The target is a nucleotidyltransferase family protein from Alphaproteobacteria: MTSPHLRYSGLPAPDQEAALIAIVQASPVLMRTFEAARALDLPDWWIVSGAIYNQVWNHLTGRPEMTGVKDIDLFYFDPDTSYEAEDAAIRRASACFAEVPPVEVRNQARVHLWYEQHFGQTYDPLTKTTDGIDNFVCQTHAVGMRLGPDGFEVYAPFGLEDIFAFRLTPNPVRDGRKTHMAKAARQSAVWPELEIVAWPD

The starting binder is a 119-residue nanobody: QVQLQESGGGLVQPGGSLRLSCAASGFTFSLYTMSWVRQAPGEGREWVSTISPNGGDTYYADSVKGRFTIARDNVKNTLYLLMDSLKSDDTAVYYCARYIGSDYGFDYWGQGTQVTVSS

A model of the two together, with the target as the first chain:
């Protein structure tokens, strides 16, 4: 037993969600970020992936809270897919975030417009922000949170167990083997506690 | 229309230097994180370097750290890569790319500029 960083692994999903929210609430940087994002109020906004699981891993291993965090991804969904609309959203956002890592603001309604043209593969138009989270290369990374008047909402289509188990599990919905292995290697350098699950054959 | 146009590539001897430029238009350049990505013949694309919107934070792949410097001029809407101590392994087409976060990487790319390091 005595692996204190694994103390929430194996708990029921509601207990893991409560632990996640408490860990986020213990971060002044993340709370400033969520409060600014709520005030900005972009349509269907979610803070996703690294900002959330990095804080869990830092907290459970006793590391400083922004260890390994390069940016914070703020996703939103606006059916106005023009370049001008996204630039305006980013410009509004650029005034809102102080003393936090860089916040990358991106309209999920636009992903299919550039993905196919640049990667030669179709990408179905998304209908809401959480659709994009389902498609992340790693199931462990597929988490989003937002803050409303009644508190936090958590979206985790693959659950929270892999986060709390320090396990990087691939999501083979798209061909992402190289991306998964490269990102897993970088993350394992920051958190050696992580277990890498290999990309399936 | 987002446009990214790279220049400054060429043929150089090992140990030499080059400065790449990328002219950006069709978006508010100063609001976007920007990156250099390269592709050697027969290889996949390899991330090289990233710079924050205001230029205050820079990041480098281990293979180029200490030899390459990324910079930006938000008045001229131009991204730069200063490459020193070039090696044959640096031979590639270099692309300017607009970074959109760690989950998708990049949405728009330039046409690229060829760098050839040959003895």
């Amino acid at each position: 037993m005595t692996s204190p960083h694994l103390r929430y692994s194996g708990l029921p999903a509601p207990d893991q969600e409560a632990a996640l929210i408490a860990i986020v609430q213990a971060s002044p940087v993340l709370m400033r970020t969520f409060e600014a994002a709520r005030a900005l109020d972009l349509p269907d906004w979610w803070i996703v992936s690294g900002a959330i699981y990095n804080q869990v891993w830092n907290h459970l291993t006793g590391r400083p809270e922004m260890t390994g965090v390069k940016d914070i991804d703020l996703f939103y969904f606006d059916p106005d897919t023009s370049y001008e609309a996204e630039d305006a959203a980013i410009r509004r956002a650029s005034a809102c975030f102080a003393e936090v890592p860089p916040v990358e603001v991106r309209n999920q309604a636009r992903v299919h417009l550039w993905y196919e043209q640049h990667f030669g593969q179709t990408y179905d138009p998304l209908t809401k922000t959480t659709d994009g989270i389902d498609n992340f290369v790693c199931q462990t990374h597929a988490v989003g949170m937002r803050l409303g008047p009644d508190g936090f909402e958590v979206y985790a289509p693959f659950g929270l167990e892999d986060i709390f188990a320090f396990r990087l599990t691939p999501n083979p919905v798209r061909d992402g083997r190289k991306t998964h292995m490269a990102k897993a290697a970088r993350q394992s350098a920051v958190w050696p506690e992580l277990e890498i699950v290999a990309w399936p054959d | 229309q987002v446009q990214l146009q790279e220049s400054g590539g060429g043929l150089v001897q090992p140990g030499g230097s080059l400065r790449l430029s990328c002219a950006a238009s069709g978006f508010t350049f100063s609001l976007y994180t920007m990156s250099w990505v390269r592709q050697a013949p027969g290889e996949g694309r390899e991330w090289v370097s990233t710079i924050s919107p205001n230029g205050g934070d820079t990041y480098y792949a281990d293979s180029v750290k200490g030899r390459f410097t990324i910079a930006r001029d938000n008045v001229k809407n131009t991204l730069y890569l200063l490459m020193d101590s070039l090696k044959s392994d640096d031979t590639a087409v270099y692309y300017c790319a607009r970074y959109i976060g760690s989950d998708y990487g990049f949405d728009y790319w330039g046409q690229g500029t060829q760098v050839t390091v040959s003895s």

The site spans target helices bearing Tyr83, Asp87, Trp114 and His118, strands bearing Asp73, Phe75, Glu104 and Arg106, and nearby loops. The binder's first antigen-binding loop, CDR1, lies against target Asp87, Ile90 and Arg91, while its third, CDR3, covers most of the rest. Residues are numbered sequentially along each chain, not by an antibody scheme.

None of these binders has been made or tested, so all structures and outcomes are predictions. Each trial alters the current lead, initially the starting binder, and its changes carry forward only if it takes the lead.

## Trial 1: Position 108

Judge the tyrosine 108 to arginine variant: does binding drop?

Result: Yes, predicted binding drops. In CDR3, Tyr108 hydrogen-bonds to target Tyr83 and Arg110 and rests against Tyr83, Trp114 and His118. Arginine finds no lasting contact, and its positive charge probably suits this aromatic patch beside Arg110 poorly.

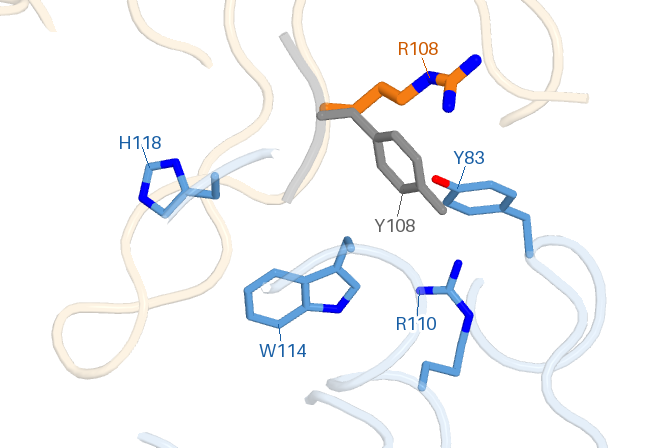
Tyrosine 108 to arginine, with the old side chain gray, the new one orange, and target Tyr83, Arg110, Trp114 and His118 blue. These views use one predicted model apiece and draw its polar contacts as dashes; only those that persist from model to model count as bonds in the text.

## Trial 2: Positions 32 and 99

Does binding rise after changing tyrosine 32 to threonine and tyrosine 99 to aspartate?

Result: No, it is predicted to fall sharply. In the current lead, Tyr32 of CDR1 contacts target Asp87, Ile90 and Arg106, while Tyr99 of CDR3 lies against target Asp71 and Glu104. The variant cannot be placed reliably. Those last two acids might repel aspartate, but neither change is isolated.

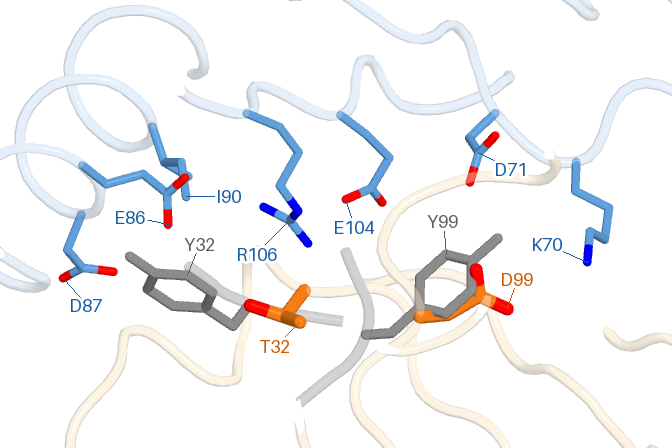
Tyrosine 32 to threonine and tyrosine 99 to aspartate, with target Asp71, Asp87, Glu104 and Arg106.

## Trial 3: Position 107

Is binding preserved in the aspartate 107 to glutamine variant?

Result: No, predicted binding is greatly reduced. Asp107 in CDR3 sits against target Trp114, and its backbone hydrogen-bonds to target His118. Glutamine gives no trustworthy model of the complex, so the lost charge and added length are only possible causes.

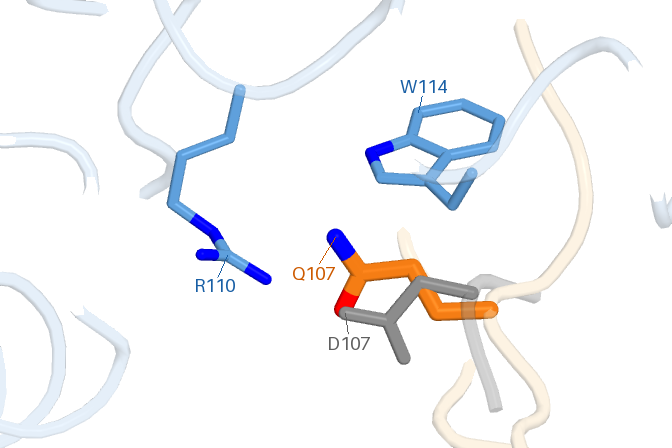
Aspartate 107 to glutamine, with target Arg110 and Trp114.

## Trial 4: Positions 103 and 108

Were the binder to carry aspartate 103 to glutamate and tyrosine 108 to isoleucine, how would it fare?

Result: It is predicted to bind better and becomes the current lead. In CDR3, the longer Glu103 keeps the hydrogen bond to target Ser49 and adds a salt bridge to Lys183, a backbone hydrogen bond to Asp73 and contact with Phe75. Ile108 retains only the packing against target Tyr83. Binder Arg98 also gains a salt bridge to target Glu86.

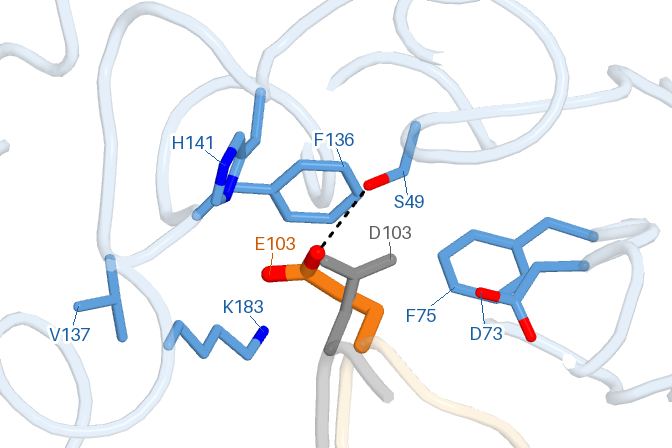
Aspartate 103 to glutamate, with target Ser49, Asp73, Phe75 and Lys183.

## Trial 5: Position 108

If isoleucine 108 to tyrosine were adopted, would it be worth keeping?

Result: Not especially; predicted binding barely changes, and isoleucine stays. Tyrosine recovers its hydrogen bonds to target Tyr83 and Arg110 without evident benefit. This suggests that Glu103 supplies the gain in trial 4.

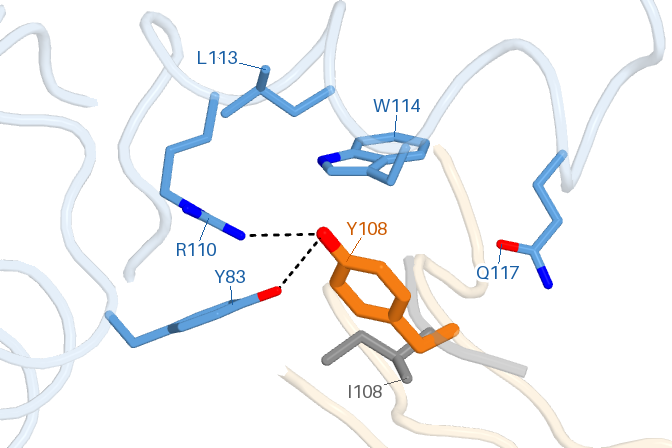
Isoleucine 108 to tyrosine, with target Tyr83, Arg110 and Trp114.

## Trial 6: Positions 32, 57 and 103

Does combining tyrosine 32 to glutamine, aspartate 57 to tyrosine and glutamate 103 to aspartate raise binding?

Result: It does in the prediction, making this the current lead. Gln32 trades tyrosine's contacts for a hydrogen bond to target Arg106. In CDR2, Tyr57 reaches the hydrophobic target Val100, where aspartate has no stable partner, and binder Pro53 and Asn54 engage target Pro102 and Glu99. Asp103 keeps the salt bridge to target Lys183. Recruiting CDR2 plausibly helps, though no single change can be credited.

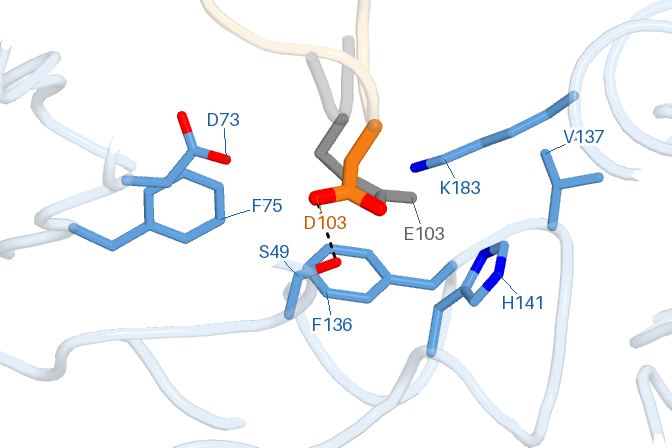
Glutamate 103 to aspartate, with target Ser49, Asp73, Phe136 and Lys183.

## Trial 7: Positions 100, 107 and 108

Judge the variant with isoleucine 100 to leucine, aspartate 107 to glutamate and isoleucine 108 to tyrosine: does binding drop?

Result: Yes, computed binding drops. Leu100 in CDR3 touches target Arg106 and Trp114, as isoleucine does. Glu107 keeps a salt bridge to target Arg110 but loses the backbone hydrogen bond to His118, while Tyr108 meets target Gln117 and His118 instead of Tyr83. This rearrangement may be the cost.

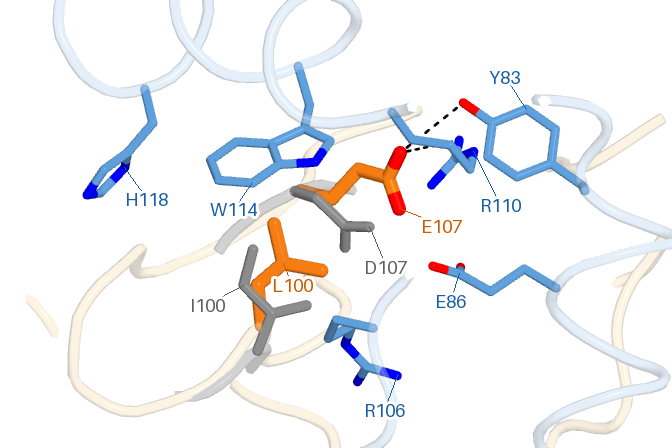
Aspartate 107 to glutamate and isoleucine 100 to leucine, with target Arg106, Arg110, Trp114 and His118.

## Trial 8: Positions 27, 99 and 104

Does binding rise after changing phenylalanine 27 to tyrosine, tyrosine 99 to lysine and tyrosine 104 to lysine?

Result: No, predicted binding falls steeply. Position 27 in CDR1 still only grazes target Asp87, and Lys99 keeps the backbone hydrogen bond to target Arg106. The likeliest cause, though not isolated, is position 104 in CDR3. Tyrosine there nestles among target Phe75, Val111, Trp114 and Tyr115 and hydrogen-bonds to Gln108 and Tyr123. Lysine loses all of these and lies near the like-charged target Arg186.

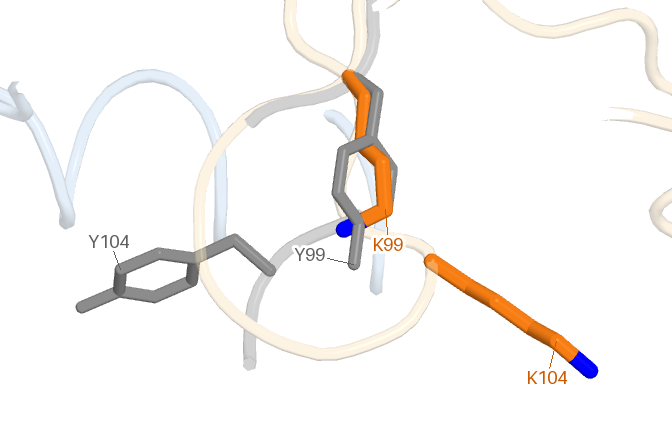
Tyrosine 104 to lysine and tyrosine 99 to lysine, with the old binder overlaid on the new pose and no target residue near enough to draw.

## Trial 9: Positions 103 and 108

Is binding preserved with aspartate 103 to serine and isoleucine 108 to leucine?

Result: Yes, predicted binding is essentially preserved, and the current lead stays. Ser103 gives up the salt bridge to target Lys183 but replaces a like-charge encounter with target Asp73 by hydrogen bonds, effects that may cancel. Leu108 only brushes target Tyr83 and His118.

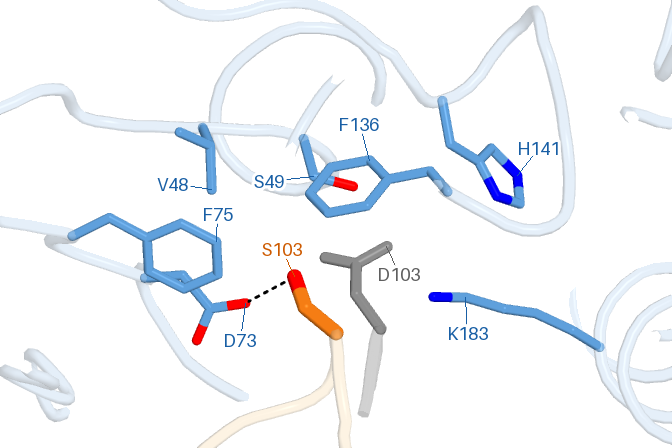
Aspartate 103 to serine, with target Ser49, Asp73, Phe136 and Lys183.

## Trial 10: Position 100

Were the binder to carry isoleucine 100 to alanine, how would it fare?

Result: It is expected to bind better and becomes the current lead. Alanine gives up most of isoleucine's contact with target Arg106 and Trp114. However, binder Tyr99 regains its packing against target Asp71 and Glu104, and binder Tyr104 settles against target Gln108. A smaller side chain may let the surrounding loop seat more closely.

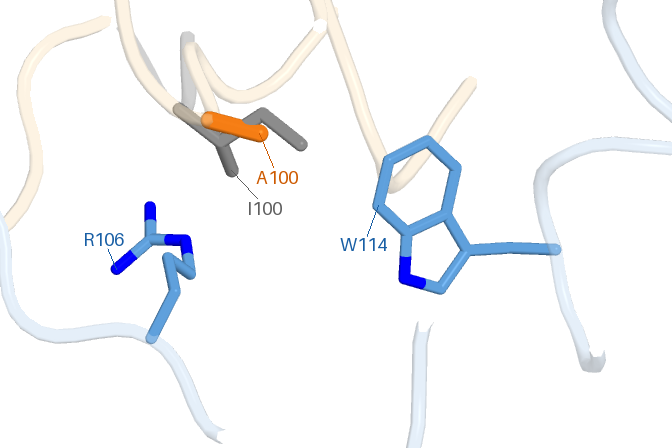
Isoleucine 100 to alanine, with target Arg106 and Trp114.

## Trial 11: Position 33

If threonine 33 to lysine were adopted, would it be worth keeping?

Result: No, predicted binding declines. This CDR1 position exchanges a hydrogen bond to target Glu104 for a salt bridge to target Asp71. The new pairing may not repay the cost of immobilizing a long side chain and stripping water from its charge.

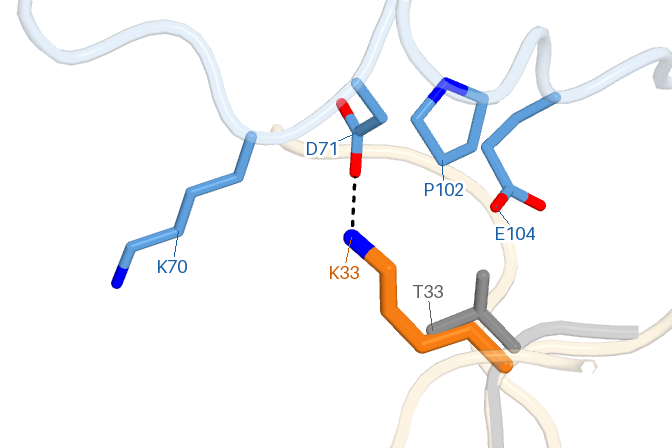
Threonine 33 to lysine, with target Lys70, Asp71 and Glu104.

## Trial 12: Positions 103, 107 and 108

Does combining aspartate 103 to glutamate, aspartate 107 to glutamate and isoleucine 108 to tyrosine raise binding?

Result: It doesn't; it greatly lowers predicted binding. Glu103 keeps the salt bridge to target Lys183, and Tyr108 touches target His118 instead of Tyr83. In the current lead, Asp107 pairs with target Arg106; glutamate pairs with target Arg110 instead and loses the backbone bond to His118. Because the other two substitutions are tolerated earlier, Glu107 is the main suspect.

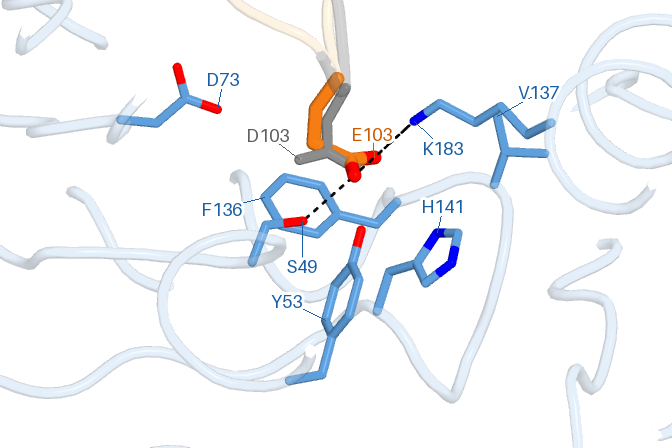
Aspartate 103 to glutamate, with target Ser49, Phe136 and Lys183.

## Trial 13: Position 107

Judge the aspartate 107 to valine variant: does binding drop?

Result: Yes, modelled binding drops sharply. Valine still rests on target Trp114, but the salt bridge to Arg106 and the backbone bond to His118 disappear. Hydrophobic contact apparently cannot replace these polar links.

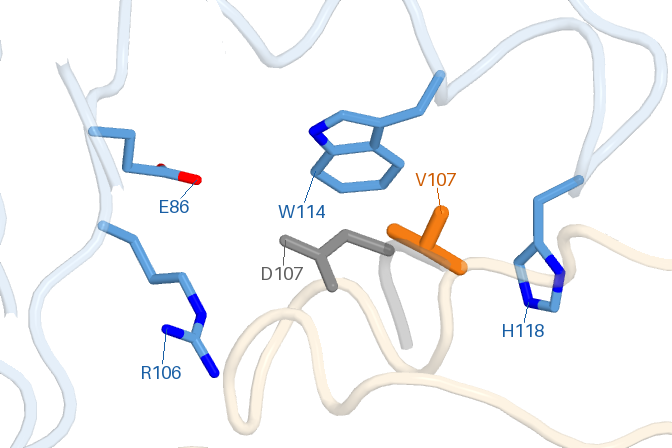
Aspartate 107 to valine, with target Glu86, Arg106, Trp114 and His118.

## Trial 14: Positions 33 and 107

Does binding rise after changing threonine 33 to serine and aspartate 107 to glutamate?

Result: No, a large fall is predicted. Ser33 preserves the hydrogen bond to target Glu104, whereas Glu107 loses the links to target Arg106 and His118. Binder Ile108 and Trp109 lose their packing too. Although the changes come together, this suggests that length matters at 107 as well as charge.

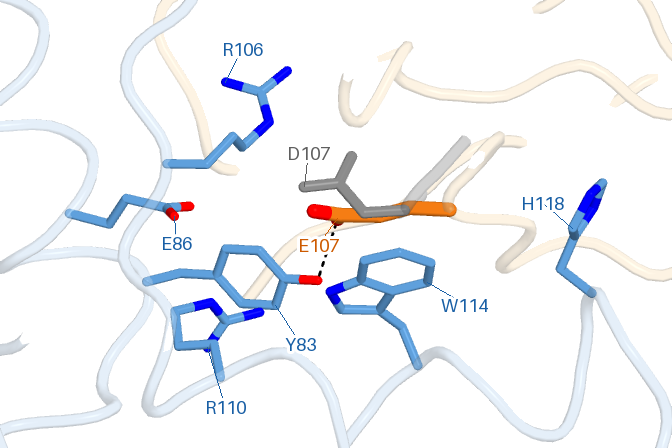
Aspartate 107 to glutamate, with target Tyr83, Arg106, Trp114 and His118.

## Trial 15: Position 107

Is binding preserved in the aspartate 107 to tyrosine variant?

Result: No, computed binding is much reduced. Tyrosine lies against target Trp114 and hydrogen-bonds to it, but this seems a poor exchange for aspartate's links to target Arg106 and His118.

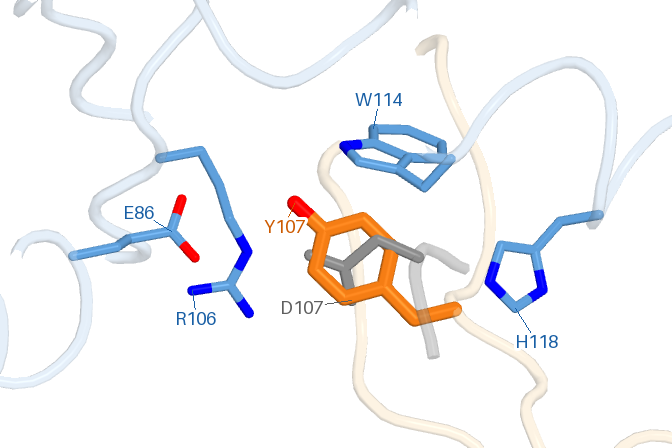
Aspartate 107 to tyrosine, with target Glu86, Arg106, Trp114 and His118.

## Trial 16: Positions 31, 57 and 108

Were the binder to carry leucine 31 to alanine, tyrosine 57 to arginine and isoleucine 108 to valine, how would it fare?

Result: It is predicted to bind worse. Leu31 in CDR1 covers target Ile90, Arg91 and Ser94, whereas alanine scarcely reaches Ile90. Arg57 still meets target Val100, but Val108 loses hold of target Tyr83. Thinner packing along this helical surface probably contributes.

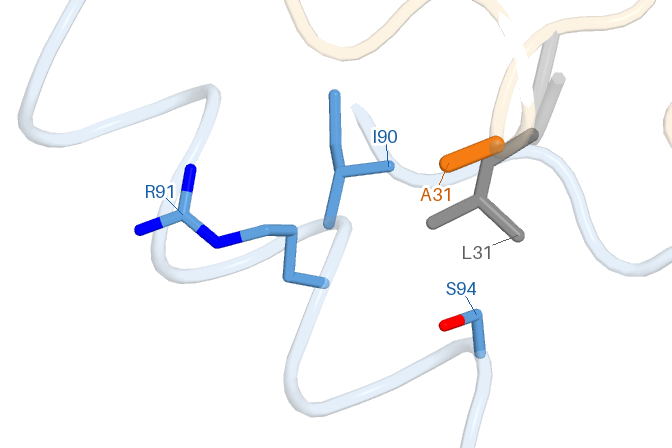
Leucine 31 to alanine, with target Ile90, Arg91 and Ser94.

## The overall picture

The best design comes from trial 10: QVQLQESGGGLVQPGGSLRLSCAASGFTFSLQTMSWVRQAPGEGREWVSTISPNGGYTYYADSVKGRFTIARDNVKNTLYLLMDSLKSDDTAVYYCARYAGSDYGFDIWGQGTQVTVSS

It carries tyrosine 32 to glutamine, aspartate 57 to tyrosine, isoleucine 100 to alanine and tyrosine 108 to isoleucine. Its interface is modelled with confidence, and it is predicted to bind far better than the starting binder.

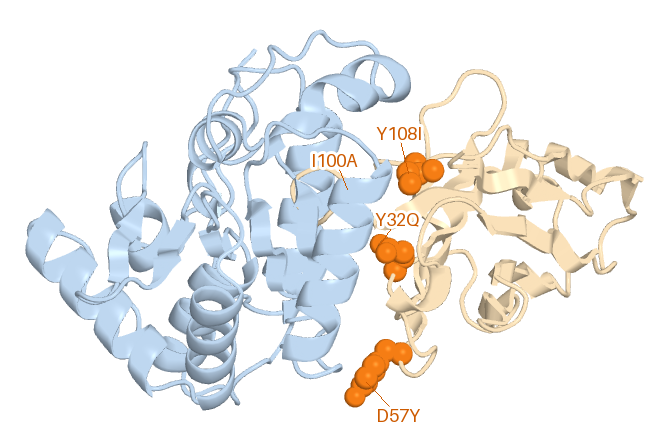
The final complex, with the target pale blue, the binder pale orange and side chains that differ from the start as orange spheres.

The predictions most clearly favor aspartate at binder position 107, a short acid that reaches target Arg106 while its backbone holds His118. They also favor a small residue at 100 and a short hydroxyl side chain over lysine at 33. Evidence from combined changes supports tyrosine at 104 for the target's aromatic pocket, leucine at 31, glutamine at 32, and tyrosines at 57 and 99.

Positions 103 and 108 appear more forgiving: aspartate, glutamate or serine can serve at the first, and isoleucine, leucine or tyrosine at the second. The predictions argue against replacing Asp107, against positive charge at 33, 108 and probably 104, and, less certainly, against trimming the hydrophobic side chains at 31 and 108.